# An antibody Fv against a Caldisphaera transposase

The target is a transposase from Caldisphaera, possibly just one domain of it.

Target sequence: MEKVSEILNSNLEWSDVERFLYYRPYHYHVLIKKTNIGHPKESGYKRSYGEYNGEKYDWRKTLIDGSCAHVREYDTYYIVHRDRVNPDDNLIKHIALDSLKSLPKILPFIIPILLLRYNYKLVKKKRLRRSIK

Starting Fv: VH: QVQLQQPGAELVKPGASVRLSCKASGYTFTRYNVYWVRQRPGQGLQSIGGINTRNDKANFNERFKTKATLTVDKSSSIAYLQLNSLTSEDSAVYYCTREGGVFNYYYEEYWGQGTLVTVSA VL: DIQMTQTTSSLSASLGDRVTISCRASQDIVNLLNWYQQKPDGTVKLLIYYANRLQSGVSSRFSGSGSGTDYSLTIKNLEQEDIATYFCQQDYSDVWTFGGGTKLEIK

Backbone model:
């Protein structure tokens, strides 16, 4: 389980939590009890799959500044943090920027994906140049 | 200043009901849940239940599910505990509490002074 | 309801001592555990929340530790004003539950 940085024991809307996290470092983890906050689905969060602890429900929302509020749902509480990138928007960038502590374990699996994206961009760039000529 | 004002005492007859009040001031009432705790003479602290002051959802410890009812009056910032079918076993001091929360950089929890409920024939 | 057990109901110690009060939960409560002090006049004060975090205005002589089901409160450099009953309380579920309390006396 990620280390909890702060306990929010207040009746809050998800917008309050998002504003709180905006003024904190990325990956600052806050705990909020389900007795204090409504379900994230009702506040624009979408169900997402996360690799952390294999929890049954992860929820994510891309914020106005392009960062991501990431909610992990437990039996009686949520743990929430802000990532630099929503993996639903860009998985590779999310892994590189937001999953650094897991990077050595996942690097063998993402290097081929990065090479494929690079080669795709290179091929697309060459095709575009031929088309223009 | 945060204050939770409770009446000092209530005297009730066995079998009757009583409604205990807890008037909150000095903070936004709907921002924090209210929990109720009793202490019988010479005994420890015993939780009764709590209520979400924003959405009115109440939860009760098992022993009190049929004994107690929790309500709030948002406009007056008052939380209420109603106790039914009182017996001498219900004679105790009843505290209301504002749950602790981080606001203005500090985690603070507040307790009322308690209401002494005496059940006697 | 989650059961909270403080097996030591009474504890005697000398001024300046270090004392440790134990608390056990009937299930994993994920550090959602508070410690309270009740003075002889009946006033109740939160000391520690989330197992090891000090409430605003509480002396750093108090500290909390533990995880899972087993938690403890430590008081160092015991002072006369520490005469009180100490309760643990779980905040994991939608209702609170308190331990039975540990009464601290100065010999």
């Amino acid at each position: 389980m990620e280390k909890v940085s702060e306990i929010l024991n207040s009746n809050l809307e998800w917008s309050d939590v998002e504003r709180f996290l905006y003024y904190r470092p990325y990956h600052y983890h806050v705990l909020i009890k389900k007795t204090n906050i409504g379900h994230p689905k009702e506040s624009g969060y979408k169900r997402s799959y996360g690799e952390y602890n294999g929890e049954k429900y992860d929820w994510r929302k891309t914020l106005i500044d392009g960062s991501c509020a990431h909610v992990r749902e437990y039996d009686t509480y949520y743990i929430v943090h802000r990532d630099r990138v929503n993996p639903d928007d860009n998985l590779i960038k999310h892994i590189a920027l937001d999953s650094l502590k897991s990077l050595p374990k996942i690097l063998p699996f993402i290097i081929p994906i990065l090479l494929l994206r690079y080669n795709y961009k290179l091929v697309k760039k060459k095709r575009l140049r031929r088309s223009i000529k | 200043q945060v204050q939770l004002q409770q009446p000092g005492a209530e005297l009730v007859k066995p079998g009757a009901s009583v409604r205990l009040s807890c008037k909150a001031s000095g903070y936004t009432f709907t921002r924090y849940n209210v929990y109720w705790v009793r202490q019988r003479p010479g005994q420890g602290l015993q939780s009764i239940g709590g209520i979400n002051t924003r959405n009115d959802k109440a939860n009760f410890n098992e022993r009190f599910k049929t004994k107690a009812t929790l309500t709030v009056d948002k406009s007056s910032s008052i939380a209420y505990l109603q106790l039914n079918s009182l017996t001498s076993e219900d004679s105790a001091v009843y505290y209301c509490t504002r749950e602790g929360g981080v606001f203005n950089y500090y985690y603070e929890e507040y307790w009322g002074q308690g209401t002494l409920v005496t059940v006697s024939a | 309801d989650i059961q909270m057990t403080q097996t030591t109901s009474s504890l005697s110690a000398s001024l300046g001592d270090r004392v440790t009060i134990s608390c056990r939960a009937s299930q994993d409560i994920v550090n959602l555990l508070n410690w309270y002090q009740q003075k002889p006049d009946g006033t109740v004060k939160l000391l520690i929340y989330y197992a090891n975090r000090l409430q605003s205005g509480v002396s750093s002589r108090f500290s909390g530790s533990g995880s899972g089901t087993d938690y403890s409160l430590t008081i160092k450099n015991l002072e006369q004003e520490d005469i009180a009953t100490y309760f643990c309380q779980q905040d994991y579920s939608d209702v609170w539950t308190f331990g039975g309390g540990t009464k601290l006396e100065i010999k």

The site combines the target's N-terminal stretch with the segments around K33 and T76. Binder residues are marked HC (heavy chain) or LC (light chain), and unmarked residues are the target's. Numbering is sequential along each chain, following no antibody scheme.

All structures and binding effects here are computed, not measured. Each step mutates the incumbent, the best design so far, and is compared with it.

## The light chain at I7 and K33

What happens with L to I at LC position 32 and D to P at LC position 91? The leucine rests against L31, and the aspartate holds K33 through a salt bridge and a backbone hydrogen bond.

Predicted affinity falls sharply, and no reliable pose emerges. Proline removes the charge and constrains the backbone, which may distort CDR-L3, although the isoleucine could share the blame.

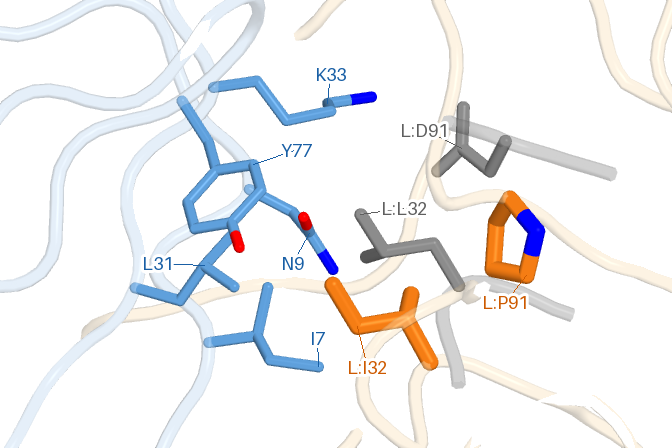
L to I at LC 32 and D to P at LC 91 near L31 and K33, with old side chains gray, new ones orange and target residues blue. In every panel, a dashed line is a polar contact in that particular model; some don't hold up in repeat predictions, and the text doesn't count them.

What about Y to V at LC position 49 and Y to R at LC position 50? Both tyrosines contact I7, and the second also reaches V4.

The pair is predicted to bind far worse, and the complex cannot be modelled with confidence. A short valine and a charged arginine probably make poor cover for this hydrophobic patch.

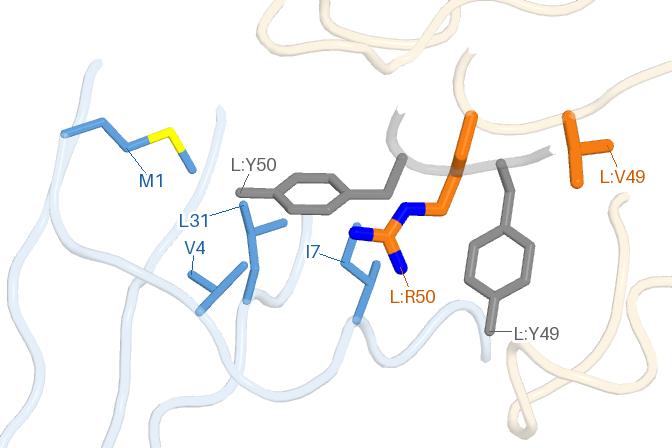
Y to V at LC 49 and Y to R at LC 50, with V4 and I7.

## The heavy chain around N11

What comes of N to S at HC position 33 and E to T at HC position 99? The asparagine hydrogen-bonds to N11 and the T35 backbone, while the glutamate touches N9 and bonds to N36.

Predicted affinity holds about level, so the incumbent stays. Serine keeps the N11 bond, and threonine only grazes N9. Elsewhere HC R31 pairs with D16 and HC Y105 meets R24, perhaps offsetting the losses.

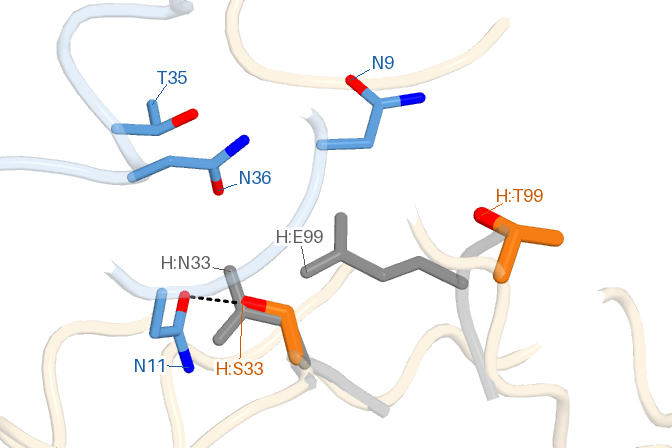
N to S at HC 33 and E to T at HC 99, with N9, N11, T35 and N36.

How does N to S at HC position 52 fare? This asparagine also hydrogen-bonds to N11 and the T35 backbone.

The mutation is predicted to stabilize the complex and is carried forward. Serine scarcely reaches either partner, and HC R54 loses its bond to the L12 backbone and its salt bridge with E13. The contacts do not explain the gain.

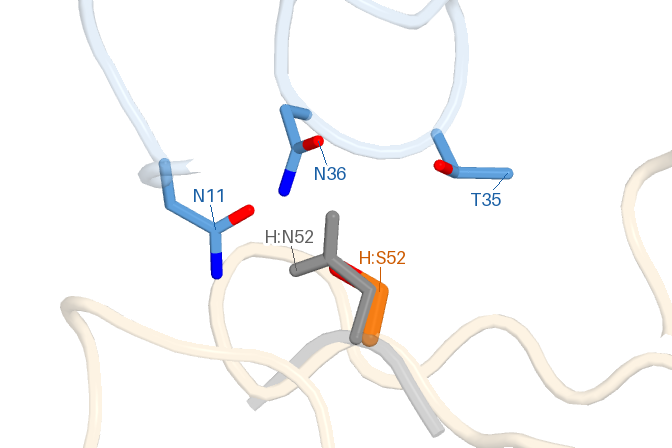
N to S at HC 52, with N11, T35 and N36.

What if R to H at HC position 54 comes with Y to E at HC 107, Y to L at LC 50 and S to N at LC 93? In that order, the old residues lie against N11 and I37, hydrogen-bond to N9, cover V4 and I7, and bond to K33 through the backbone.

Predicted affinity drops steeply, leaving no trustworthy pose. Losing aromatic rings beside the N-terminal stretch is a plausible cause, but no single mutation can be blamed.

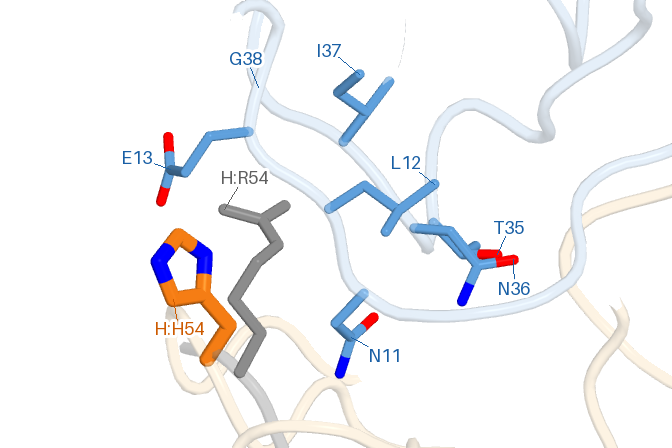
R to H at HC 54, with N11, E13 and I37.

What follows from R to T at HC position 31 and S to P at HC position 52? The arginine leans on S10 and bonds to N11, backbone to backbone. The serine skims N11 and T35.

This design is predicted to bind far worse. Threonine keeps the backbone bond without the S10 contact, and proline just brushes T35. These modest changes hardly explain the drop, though proline may strain CDR-H2.

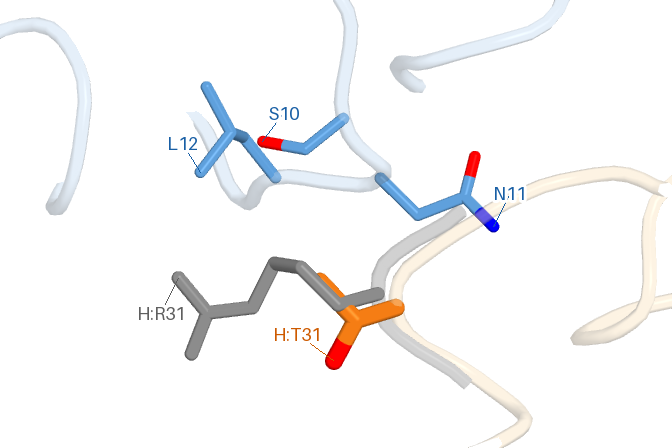
R to T at HC 31, with S10, N11 and L12.

## The CDR3 loops and their neighbours

What do E to Q at HC position 99 and Y to R at LC position 92 do? The glutamate hydrogen-bonds to N36. The tyrosine lies against T76 and Y77, with a backbone bond to T76.

Predicted affinity rises, and both mutations join the incumbent. Glutamine gives up N36 and only skims N9. Arginine keeps the backbone bond and Y77 contact and adds a salt bridge with D75. That pairing may help, but so might neutralizing HC 99.

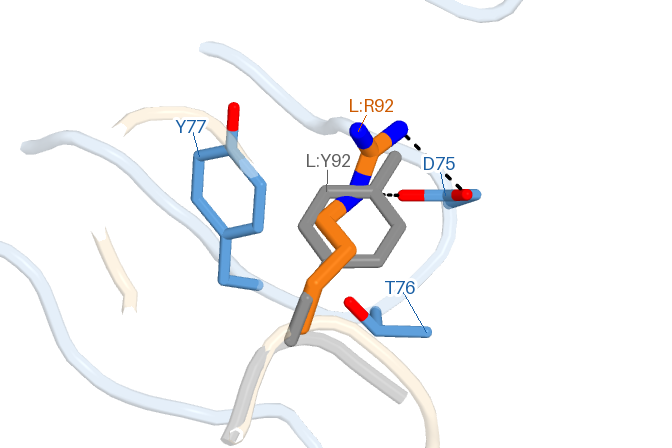
Y to R at LC 92, with D75, T76 and Y77 and the old binder overlaid on the new pose.

Does D to T at LC position 94 matter? The aspartate makes only glancing contact with T35 and T76.

Predicted binding is essentially unchanged, and the mutation is dropped. Threonine settles against T35, a peripheral contact that seems to add little.

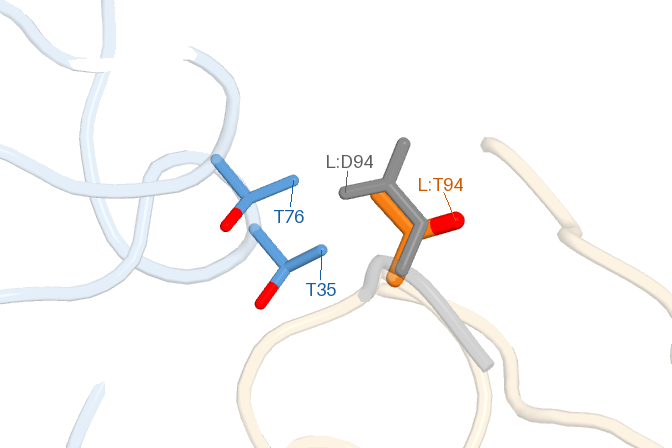
D to T at LC 94, with T35 and T76.

What results from F to P at HC position 29, Y to Q at HC 32, N to I at HC 104 and Q to Y at LC 55? HC Y32 rests on S10, HC N104 grazes E6, and the other two have no lasting target contact.

The combination is predicted to bind better and becomes the incumbent. HC I104 nestles against S10, L12 and D16, and HC Y105 gains contact with D16, bonding to its backbone. HC Q32 just brushes N11, while HC P29 and LC Y55 stay clear. HC T30 lets go of N11, HC F103 of F20, and LC R92 of Y77. Hydrophobic cover for L12 could underlie the gain, but these mutations are not tested separately.

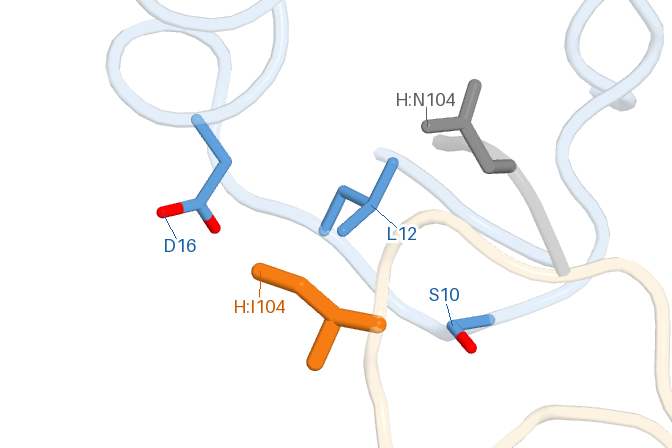
N to I at HC 104, with S10, L12 and D16 and the old binder overlaid on the new pose.

And L to F at LC position 32, where leucine touches L31 and Y77?

Predicted affinity hardly moves, so leucine stays. The ring keeps those contacts and reaches K33, but LC D91 and LC S93 lose their salt bridge and backbone bond to K33, respectively, and LC V30 leaves Y77. Gains and losses may cancel.

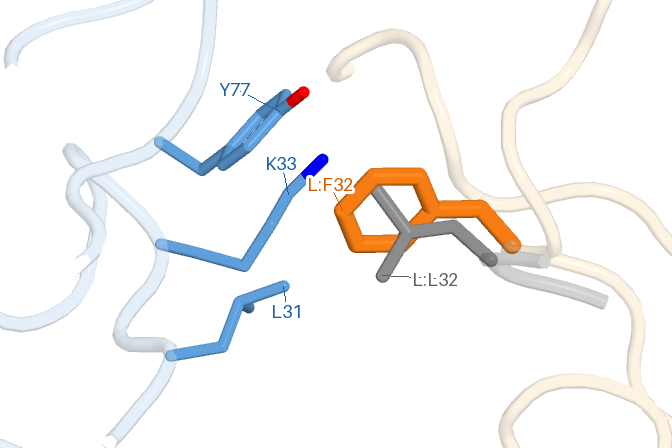
L to F at LC 32, with L31, K33 and Y77.

What happens in CDR-H3 with G to R at HC position 101, I to M at HC 104, Y to M at HC 107 and E to Y at HC 108? The glycine and glutamate make backbone bonds to S10 and N9, respectively. The isoleucine covers S10, L12 and D16, and the tyrosine I7 and N9.

Together they are predicted to destabilize the complex greatly. HC R101 forms a salt bridge with E6, and HC M104 reaches L8 and F20. However, HC M107 loses I7, HC Y108 makes no lasting contact, and HC Y105 leaves D16 and F20. The new contacts apparently cannot make up for a disturbed loop.

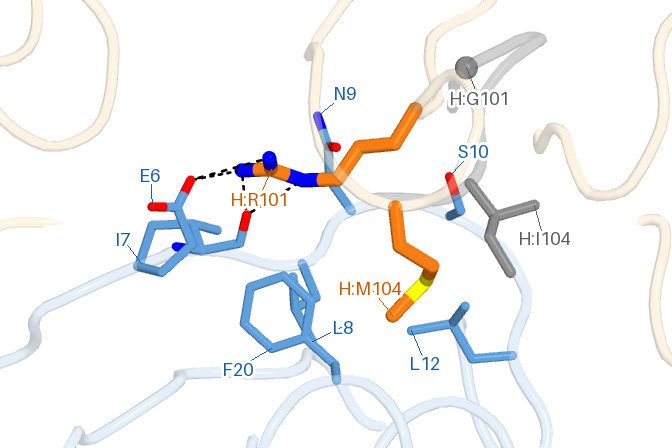
G to R at HC 101 and I to M at HC 104, with E6, L8, L12 and F20.

## Along the N-terminal stretch and the D75 loop

How does Y to D at LC position 50 fare alone, given that the ring covers V4 and I7?

Predicted affinity falls. Aspartate still touches I7 and hydrogen-bonds to N9, but loses V4. Bonds around N11 rearrange, and HC R31 loses its D16 salt bridge. A small charged group probably suits this nonpolar patch less well than a ring.

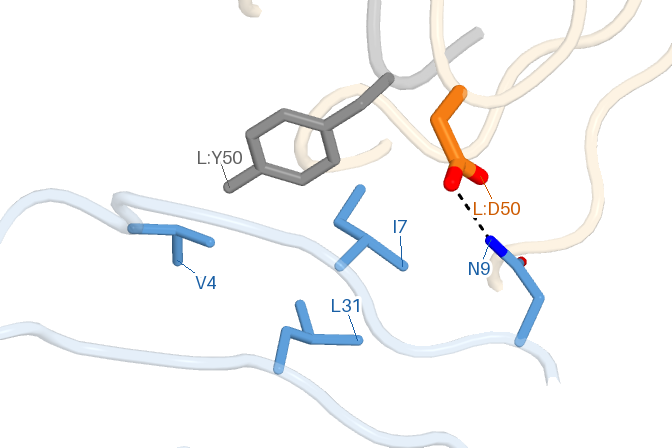
Y to D at LC 50, with V4, I7 and N9.

What about R to I at LC position 92? The arginine pairs with D75 and makes a backbone bond to T76.

The design is predicted to bind about as well, and arginine is retained. Isoleucine keeps only the backbone bond, while LC D94 gains contact with T35. The salt bridge therefore looks dispensable.

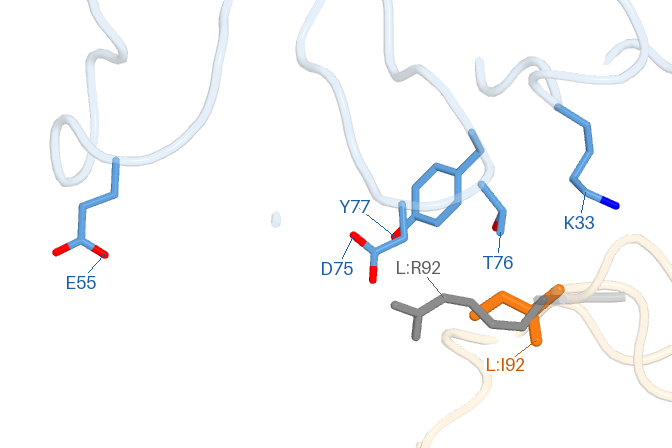
R to I at LC 92, with D75, T76 and Y77.

What if Y to E at HC position 105 accompanies three reversions, Q to Y at HC 32, Q to E at HC 99 and R to Y at LC 92? The tyrosine lies against D16 and F20 and bonds to the D16 backbone. The glutamines graze N11 and N9, and the arginine holds D75 and T76.

A large loss of affinity is predicted. The restored residues regain contacts with S10, N36, T76 and Y77, but HC E105 disengages and HC R31 loses its D16 salt bridge. Glutamate may be repelled by D16, though the reversions could contribute too.

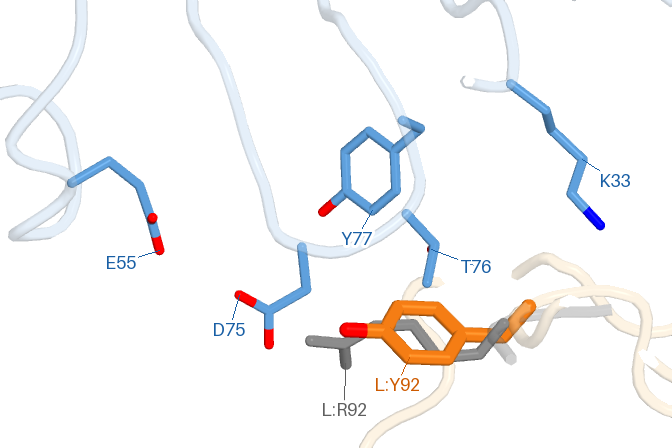
R to Y at LC 92, with D75, T76 and Y77.

What does G to N at HC position 100 do, where glycine lightly touches N9 and S10?

It is predicted to destabilize the complex. Asparagine finds no steady partner. HC R31 swaps D16 for E13, and both it and HC N33 lose bonds to N11, while HC R54 gains one. A side chain here may shift the surrounding loops.

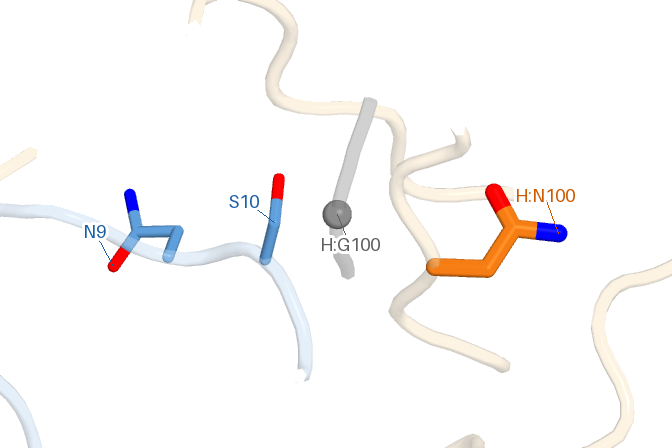
G to N at HC 100, with N9 and S10.

And G to H at HC position 100, replacing the same glycine beside N9 and S10?

Predicted affinity falls here too. Histidine only grazes S10, and HC T53 and the HC R31 backbone lose bonds to N11. Both replacements suggest that glycine's small size or backbone freedom matters.

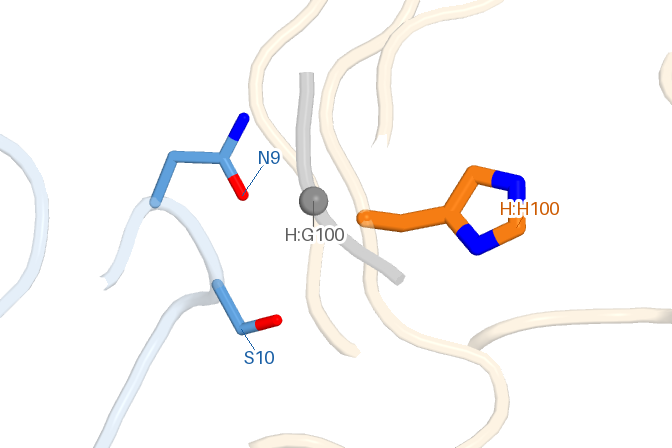
G to H at HC 100, with N9 and S10.

## The whole interface

The best design carries HC P29, Q32, S52, Q99 and I104, with LC Y55 and R92. It is predicted to bind far better than the start, with a confidently modelled interface.

Final Fv: VH: QVQLQQPGAELVKPGASVRLSCKASGYTPTRQNVYWVRQRPGQGLQSIGGISTRNDKANFNERFKTKATLTVDKSSSIAYLQLNSLTSEDSAVYYCTRQGGVFIYYYEEYWGQGTLVTVSA VL: DIQMTQTTSSLSASLGDRVTISCRASQDIVNLLNWYQQKPDGTVKLLIYYANRLYSGVSSRFSGSGSGTDYSLTIKNLEQEDIATYFCQQDRSDVWTFGGGTKLEIK

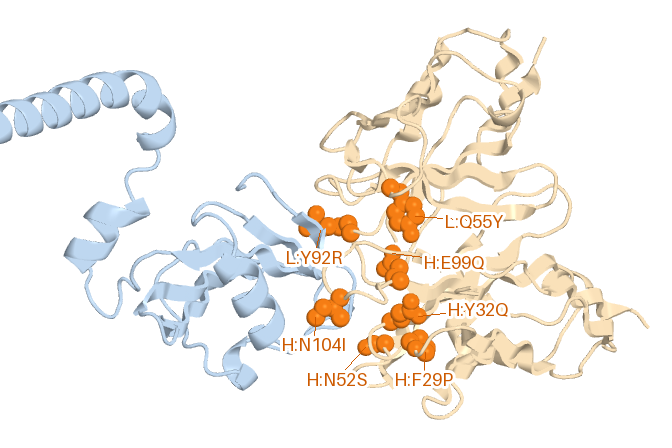
The final complex, with the target pale blue, the binder pale orange and side chains that differ from the start as orange spheres.

So what does this target want? The predictions favor nonpolar cover along its N-terminal region: tyrosine at LC 50 over V4 and I7 and, on evidence from combined mutations, isoleucine at HC 104 over L12, with tyrosines at HC 105 against D16 and F20 and at HC 107 against I7 and N9.

Around N11, the favored design has arginine at HC 31, which also pairs with D16, small hydrogen-bonding residues at HC 33 and 53, and serine at HC 52. Glycine suits HC 100. On the light chain, leucine or phenylalanine at LC 32 covers L31 and Y77, aspartate at LC 91 meets K33, and arginine or isoleucine at LC 92 keeps the backbone bond to T76.

The predictions argue against charge at LC 50, added bulk at HC 100 and, less certainly, proline at LC 91 or HC 52 and acids in place of the CDR-H3 tyrosines. An extra salt bridge or hydrogen bond alone is a poor guide to predicted affinity here.